Nanobody mutations at the interface with a Nostocales ASCH domain protein

A glutamine on one helix of the target, an ASCH domain-containing protein from Nostocales, sits where CDR1 and CDR3 of our nanobody meet. All structures here are computed, and so is every verdict on binding drawn from them; nothing is measured.

The target sequence: MIFSFSLTNKLSEQLNKPNPLLTGAKTVTRRNWSEKHAQQIVCAYQKGNGTHQAWSNMPYVKGAYRMGFVSLTSVPVFEKLANMPEEDVLAEGGLWASKQEFIEFIKMTPNDFVWVVRFKFFN

The starting nanobody: QVQLVESGGGLVQAGGSLRLSCAASGALSSFIVMTWFRQAPGKEREFVAAVLIRSGSTTYLPSVKGRFTISRDNAKNTVYLQMSSLKPEDTAVYYCGGILVRRDDEGDEEEYWGQGTQVTVSS

Co-folded model of the target and the binder:
Amino acid sequence: MIFSFSLTNKLSEQLNKPNPLLTGAKTVTRRNWSEKHAQQIVCAYQKGNGTHQAWSNMPYVKGAYRMGFVSLTSVPVFEKLANMPEEDVLAEGGLWASKQEFIEFIKMTPNDFVWVVRFKFFN
Amino acid sequence: QVQLVESGGGLVQAGGSLRLSCAASGALSSFIVMTWFRQAPGKEREFVAAVLIRSGSTTYLPSVKGRFTISRDNAKNTVYLQMSSLKPEDTAVYYCGGILVRRDDEGDEEEYWGQGTQVTVSS
Repeated sequence: MIFSFSLTNKLSEQLNKPNPLLTGAKTVTRRNWSEKHAQQIVCAYQKGNGTHQAWSNMPYVKGAYRMGFVSLTSVPVFEKLANMPEEDVLAEGGLWASKQEFIEFIKMTPNDFVWVVRFKFFN
Repeated sequence: QVQLVESGGGLVQAGGSLRLSCAASGALSSFIVMTWFRQAPGKEREFVAAVLIRSGSTTYLPSVKGRFTISRDNAKNTVYLQMSSLKPEDTAVYYCGGILVRRDDEGDEEEYWGQGTQVTVSS
């Protein structure tokens, strides 16, 4: 499976900060996946296949390239954003000052649910 | 299609002030971040300031912090860079850039840049 980190890459560049995927600071990502897509990742993890490609954008985008890989450290979980631990702001990459700023940034609300994906990046 | 257009550049004496404007042809609220960069002749492009559009959080290049202020006016779809205490080393072409997200999916963001406005600070 393919994980795009295009927003992480562009945001770190625009804020003039180190790319948190490349530094290893980013160990969690929150994705608004369809149930079908999420179940594909969950099923793969449960079968012992928790390593996926990490890309700079979706492969069909001009100039997209594989940055490396992400190995899931736990099964993805569907969780309410209000339940996000404050320390996850750093684990998301530390590009936000607070949980509230992160939730507003992704154009969601505390009552929304997302798939929480924990991983380690390597290349 | 969204365009970013800078204005407000010119010639100013050291210690003077200028306000740069970055007008978006679409709704500024569709952007997640807006950034000012500058490029002096023979040098690489340099980050100056950024604002997260939803939260209003700002980040500055250390050498301009306290002298420059980035702000937004959502009603006018415009981001400003108020520059004061200008120094000859601030001489550059100033560019605004931004990231626009049309949907809340990774890989559906678009990066926009203006053509630049010249700022010249004489001693």

Numbering is sequential along each chain, with no antibody scheme. That glutamine is Gln14, in a helical stretch of the target that includes Ser6, Leu7, Lys10 and Leu15. A second helical patch offers Glu101, Glu104, Phe105 and Ile106, followed by Lys107 and Met108 in a loop. Every mutation is in the nanobody, and each mutant is compared with the baseline, the best design so far.

In simulations of the complex, the Thr35→Val mutant is predicted to bind far less favorably than the baseline. This CDR1 threonine rests against target Gln14 and hydrogen-bonds to both its side chain and its backbone. Valine is nearly the same size but has no hydroxyl, so losing those bonds is the likely cause, though the mutant gives no reliable pose to inspect.

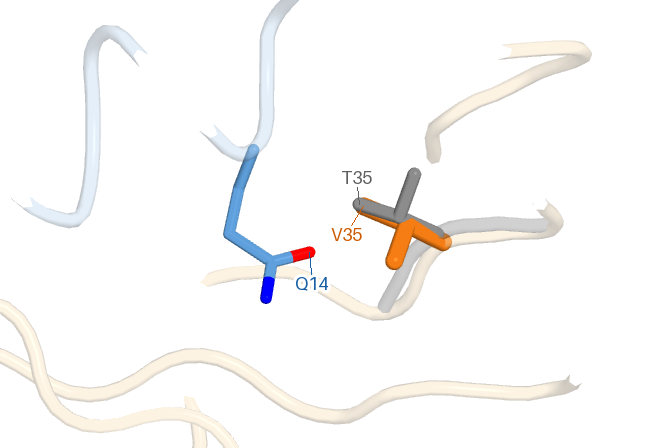
Thr35→Val overlaid on the baseline pose at target Gln14, with the old side chain gray, the new one orange and the target blue. These views use one predicted model apiece and draw its polar contacts as dashes; only those that persist from model to model count as bonds in the text.

Asp104→Pro is predicted to make the nanobody a stronger binder, and this mutant becomes the baseline. The aspartate, in CDR3, lies against target Lys107, whereas proline meets the flanking Ile106 and Met108. Its nonpolar ring plausibly suits those hydrophobic residues, and it may also steady the loop.

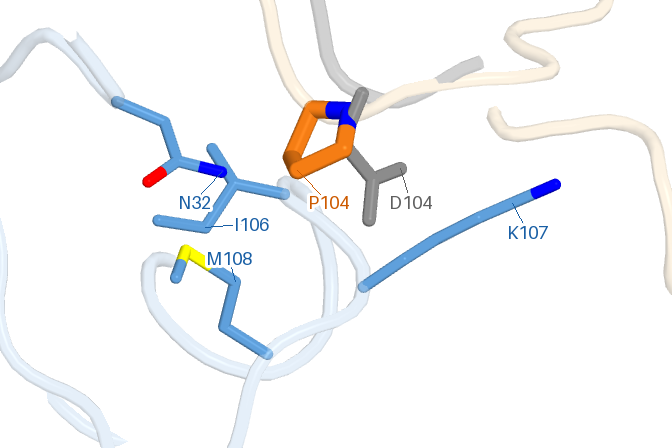
Asp104→Pro with target Asn32, Ile106, Lys107 and Met108.

For Leu52→Phe, predicted binding goes sharply down. The CDR2 leucine touches target Leu15 and Glu101, and phenylalanine adds Trp96 and Phe105. Other contacts shift both ways, with nanobody Val33 leaving target Gln14 and nanobody Pro104 leaving target Ile106. I suspect the ring fits only by displacing the rest of the interface.

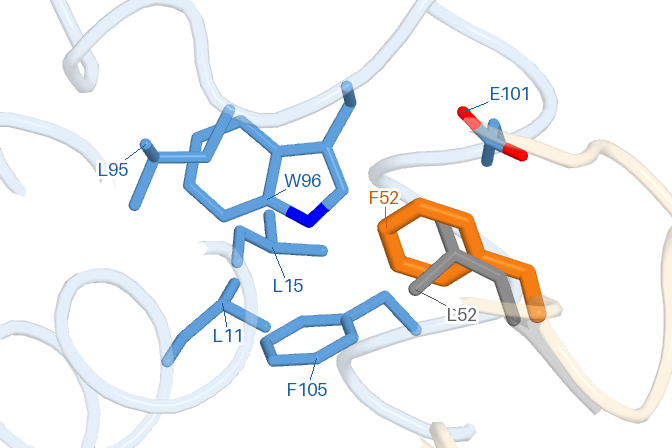
Leu52→Phe among target Leu15, Trp96, Glu101 and Phe105.

Modelled with the target, Gly98→Pro is expected to bind much less favorably than the baseline. This CDR3 glycine only grazes target Gln14, and the mutant cannot be placed with confidence, so contacts tell us little. Proline may impose a backbone shape that the base of the loop cannot accommodate.

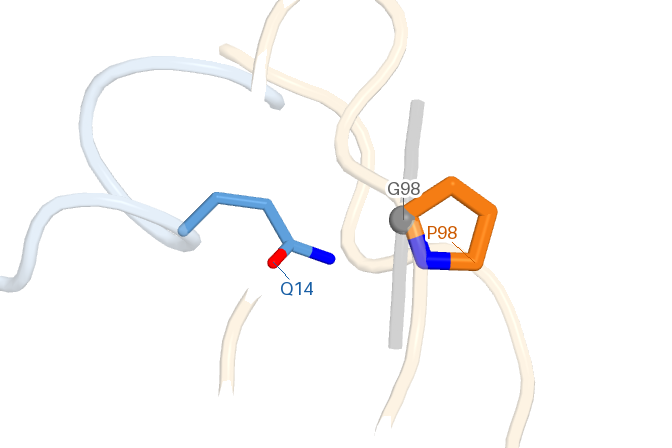
Gly98→Pro overlaid on the baseline pose near target Gln14.

Glu109→Gln is expected to leave the nanobody a far weaker binder. The CDR3 glutamate forms a salt bridge with target Lys10 and hydrogen bonds to Ser6 and the backbone of Leu7. Glutamine makes none of these, managing only contact with Leu7 and a bond from its own backbone to Lys10. The neutral amide seems to give up that polar network with little in return.

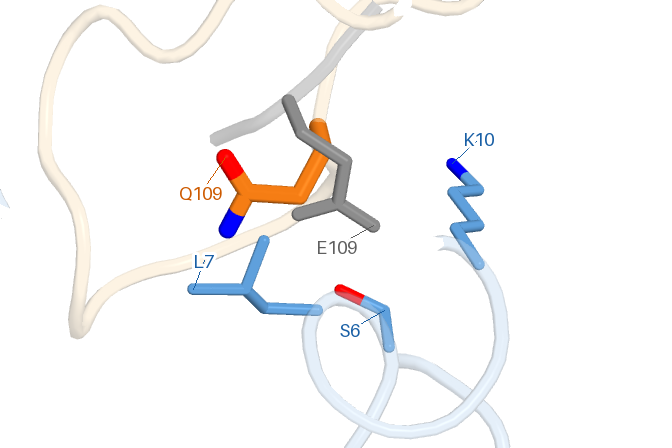
Glu109→Gln with target Ser6, Leu7 and Lys10.

With Thr35→Ile, the direction of computed binding is steeply downward. Like valine, isoleucine cannot supply the side-chain hydrogen bonds to target Gln14, and again no trustworthy pose emerges. Extra hydrophobic bulk appears to be no substitute for the hydroxyl.

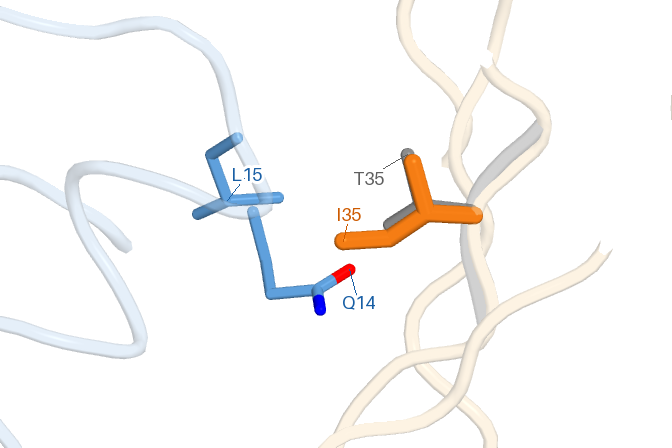
Thr35→Ile overlaid on the baseline pose beside target Gln14 and Leu15.

The Ser55→Tyr mutant is predicted to bind less favorably than the baseline. Serine, in CDR2, hydrogen-bonds to target Glu101; tyrosine still touches that residue but loses the bond. Its hydroxyl probably sits too far out to meet the carboxylate.

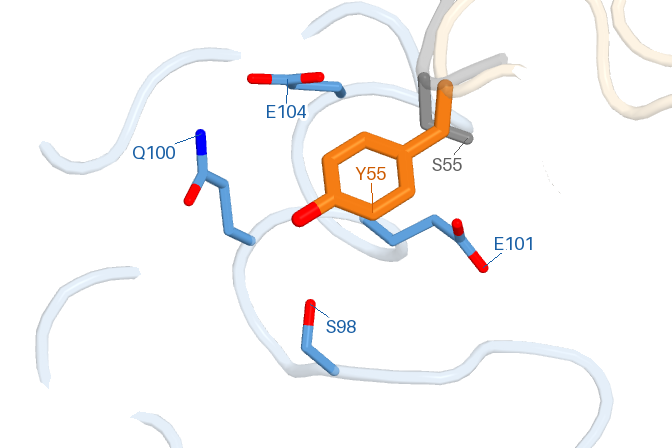
Ser55→Tyr with target Ser98, Gln100, Glu101 and Glu104.

Gly107→Gln should, by prediction, weaken binding considerably. The backbone of this CDR3 glycine hydrogen-bonds to target Ser6. Glutamine trades that bond for contact with target Met58, and although a few contacts appear elsewhere, nanobody Glu111 loses its hydrogen bond to target Gln14. The loop may need glycine's flexibility to approach the serine.

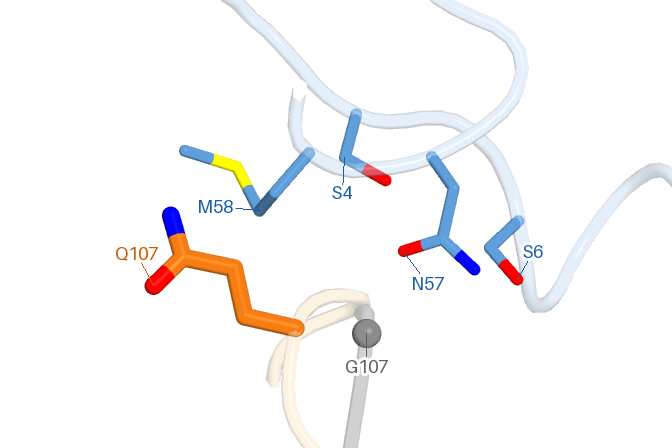
Gly107→Gln with target Ser4, Ser6, Asn57 and Met58.

Arg54→Tyr moves predicted binding downward. In the baseline, this CDR2 arginine lies along target Glu104 and Lys107 and bonds to the Glu104 backbone. Tyrosine stays against Glu104 but bonds to target Gln100 instead, while nanobody Leu52 and Ser57 both let go of target Glu101. That loosening of CDR2 may outweigh the gains, which include a salt bridge from framework Arg45 to target Glu13.

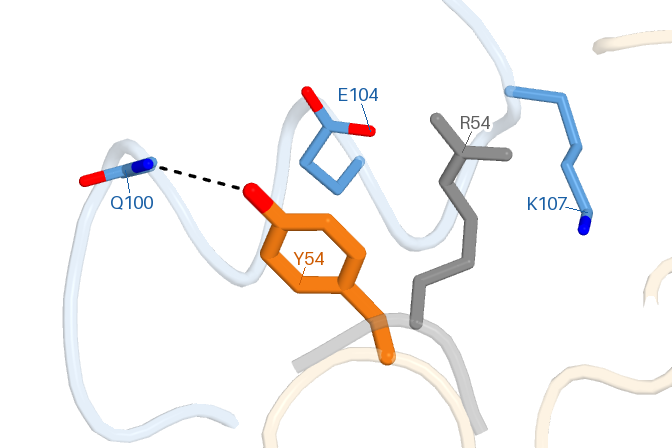
Arg54→Tyr with target Gln100, Glu104 and Lys107.

In the modelled complex, Gly97→Asn is expected to bind less favorably than the baseline. Glycine, at the start of CDR3, hardly reaches target Gln14, and asparagine gains a hydrogen bond to it. But nanobody Thr35 then loses its packing on that glutamine and its bond to the backbone there. The new bond seems to come at the expense of a better arrangement.

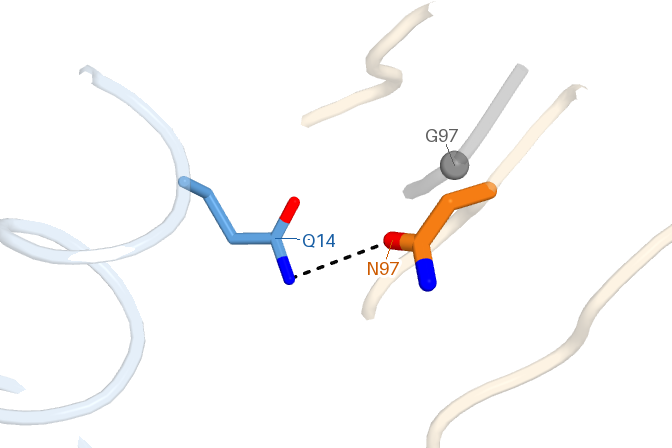
Gly97→Asn beside target Gln14.

Val101→Leu + Glu109→Trp is predicted to strengthen binding, and both CDR3 mutations pass into the baseline. Leucine keeps valine's backbone hydrogen bond to target Lys107 and adds packing against Ile106 and Lys107. Tryptophan gives up the salt bridge to target Lys10 and the bond to the Leu7 backbone, yet still covers Ser6, Leu7 and Lys10 and hydrogen-bonds to Ser6. Nanobody Glu106 also gains backbone bonds to target Ser6 and Leu7, though nanobody Val33 and Ser55 lose some of their hold. So a charge at position 109 looks dispensable in this setting, but we cannot assign the gain to either mutation alone.

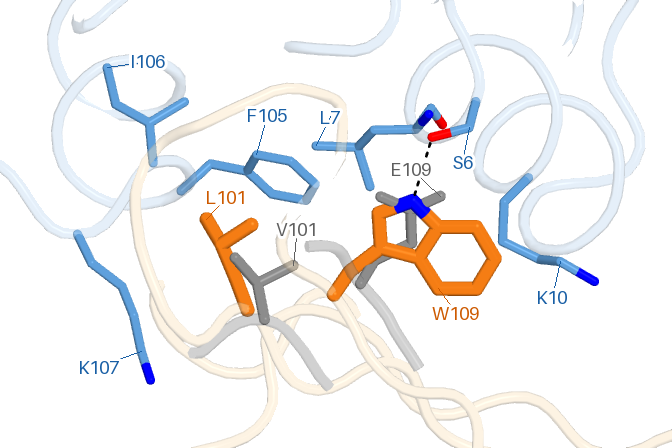
Val101→Leu + Glu109→Trp with target Ser6, Leu7, Lys10, Phe105, Ile106 and Lys107.

For Leu52→Tyr, computed binding goes down. Leucine by now touches target Leu15, Glu101 and Phe105. Tyrosine keeps these, adds Leu95 and Trp96, and bonds to the Leu95 backbone, while nanobody Ile32 slips off target Lys107. As with phenylalanine, the larger footprint does not help, which suggests an aromatic ring is too bulky here.

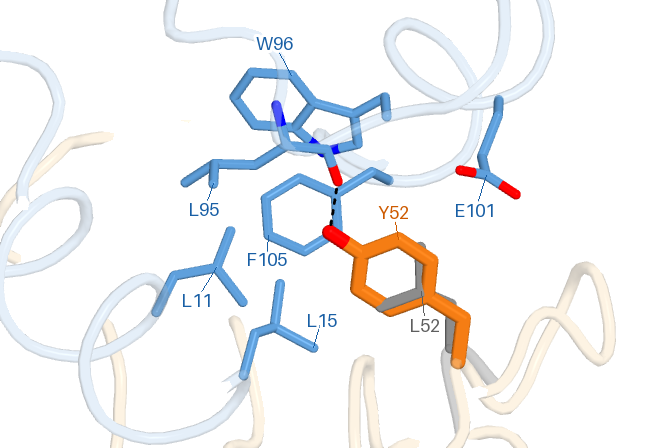
Leu52→Tyr among target Leu15, Leu95, Trp96, Glu101 and Phe105.

In complex with the target, Gly97→Asp is predicted to bind more favorably than the baseline and is carried forward. Like glycine, aspartate only brushes target Gln14, and nanobody Val33 regains its contact with that residue. Unlike asparagine in the earlier baseline, it leaves the contacts of nanobody Thr35 intact. That may be why it is tolerated, but the contacts do not really explain the gain.

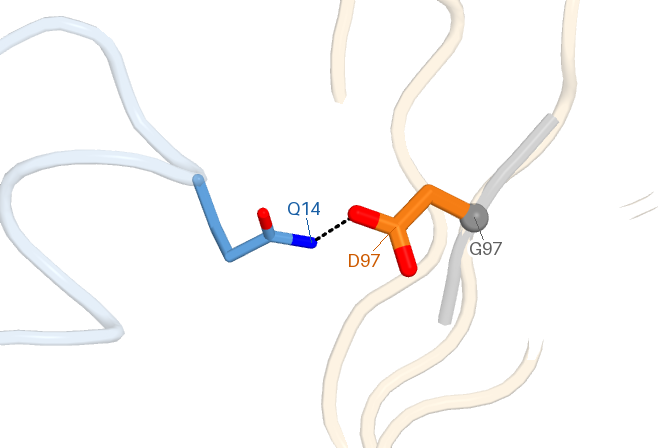
Gly97→Asp beside target Gln14.

Arg54→Lys is expected to leave binding about as strong as before, so the baseline keeps arginine. Lysine still lies against target Glu104 but no longer touches Lys107, and nanobody Val33 comes off target Gln14. Relief from the like charge of target Lys107 may roughly offset the lost packing.

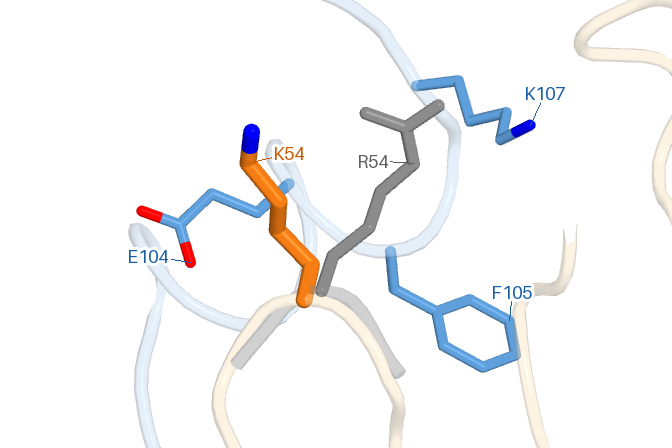
Arg54→Lys with target Glu104, Phe105 and Lys107.

Asp105→Trp moves predicted binding in neither direction to speak of, and is not kept. The CDR3 aspartate scarcely meets target Leu7, whereas tryptophan settles against target Asn32. Meanwhile nanobody Glu106 loses the bonds from its backbone to target Ser6 and Leu7, so the two effects may cancel.

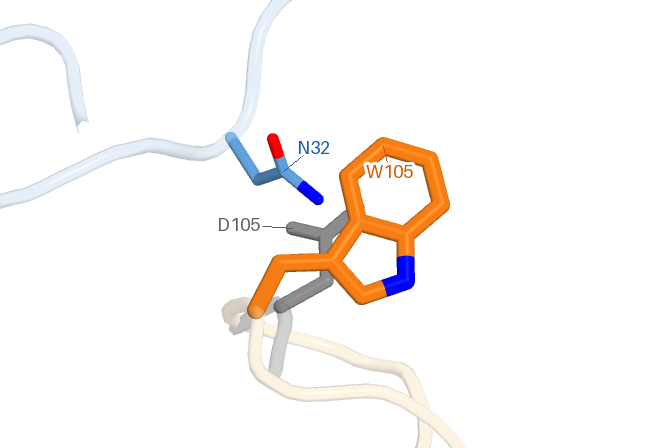
Asp105→Trp beside target Asn32.

In the computed complex, Leu101→Phe is expected to bind far less favorably than the baseline. The ring lies against target Leu7 and Phe105, abandoning leucine's packing on Ile106 and Lys107 and the backbone hydrogen bond to Lys107. Nanobody Ile32, Leu52 and Glu106 lose contacts as well. Valine and leucine both keep that backbone bond, so the ring probably pushes the loop out of register.

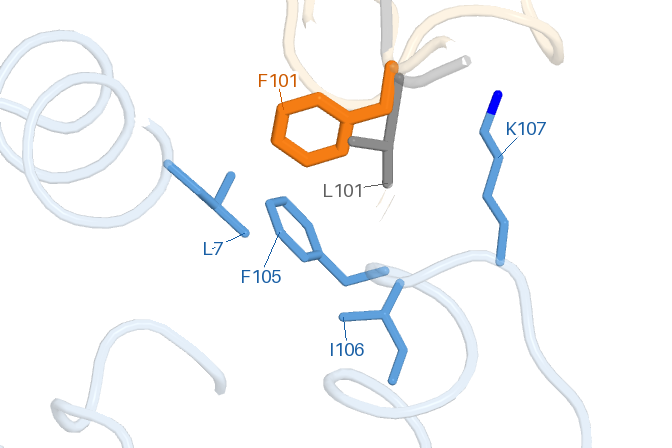
Leu101→Phe with target Leu7, Phe105, Ile106 and Lys107.

The best design overall carries Gly97→Asp + Val101→Leu + Asp104→Pro + Glu109→Trp. It is predicted to bind far better than the starting nanobody, and its interface is modelled with confidence.

Its sequence: QVQLVESGGGLVQAGGSLRLSCAASGALSSFIVMTWFRQAPGKEREFVAAVLIRSGSTTYLPSVKGRFTISRDNAKNTVYLQMSSLKPEDTAVYYCDGILLRRPDEGDWEEYWGQGTQVTVSS

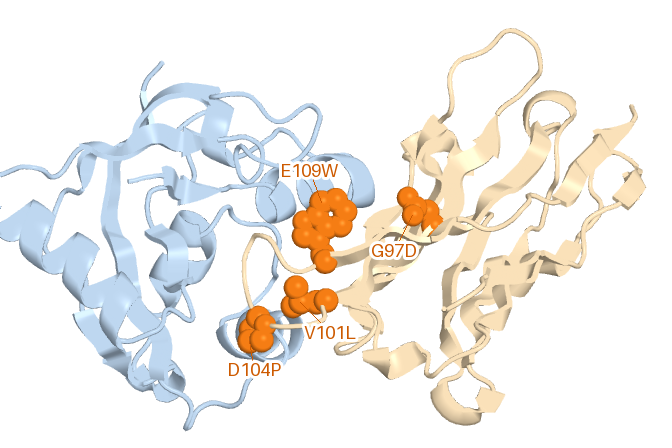
The whole final complex, with the target pale blue, the nanobody pale orange and the side chains that differ from the start as orange spheres.

Against this target, the predictions favor a small hydroxyl side chain, threonine, at nanobody position 35 to hydrogen-bond with target Gln14, which nanobody Val33, Phe37, Phe47 and Ile99 surround. Nearby in the nanobody, they prefer aspartate at 97 and glycine over proline at 98. Around target Ser6, Leu7 and Lys10, they favor a CDR3 that keeps the hydrogen bonds of Glu106, glycine at 107, and a residue at 109 that both covers the patch and bonds to the serine, as glutamate and tryptophan do.

Along target Ile106 to Met108, they favor moderately sized nonpolar residues: proline at nanobody position 104, and leucine at 101, introduced only together with Trp109. Facing target Glu101 to Phe105, CDR2 does best with leucine at 52, a long basic side chain at 54 and serine at 55. The substitutions to avoid are hydrophobic ones at 35, aromatic rings at 52, 54, 55 and 101, asparagine at 97, proline at 98, and glutamine at 107 or 109. Several of these make new contacts while disturbing existing ones, and predicted binding falls.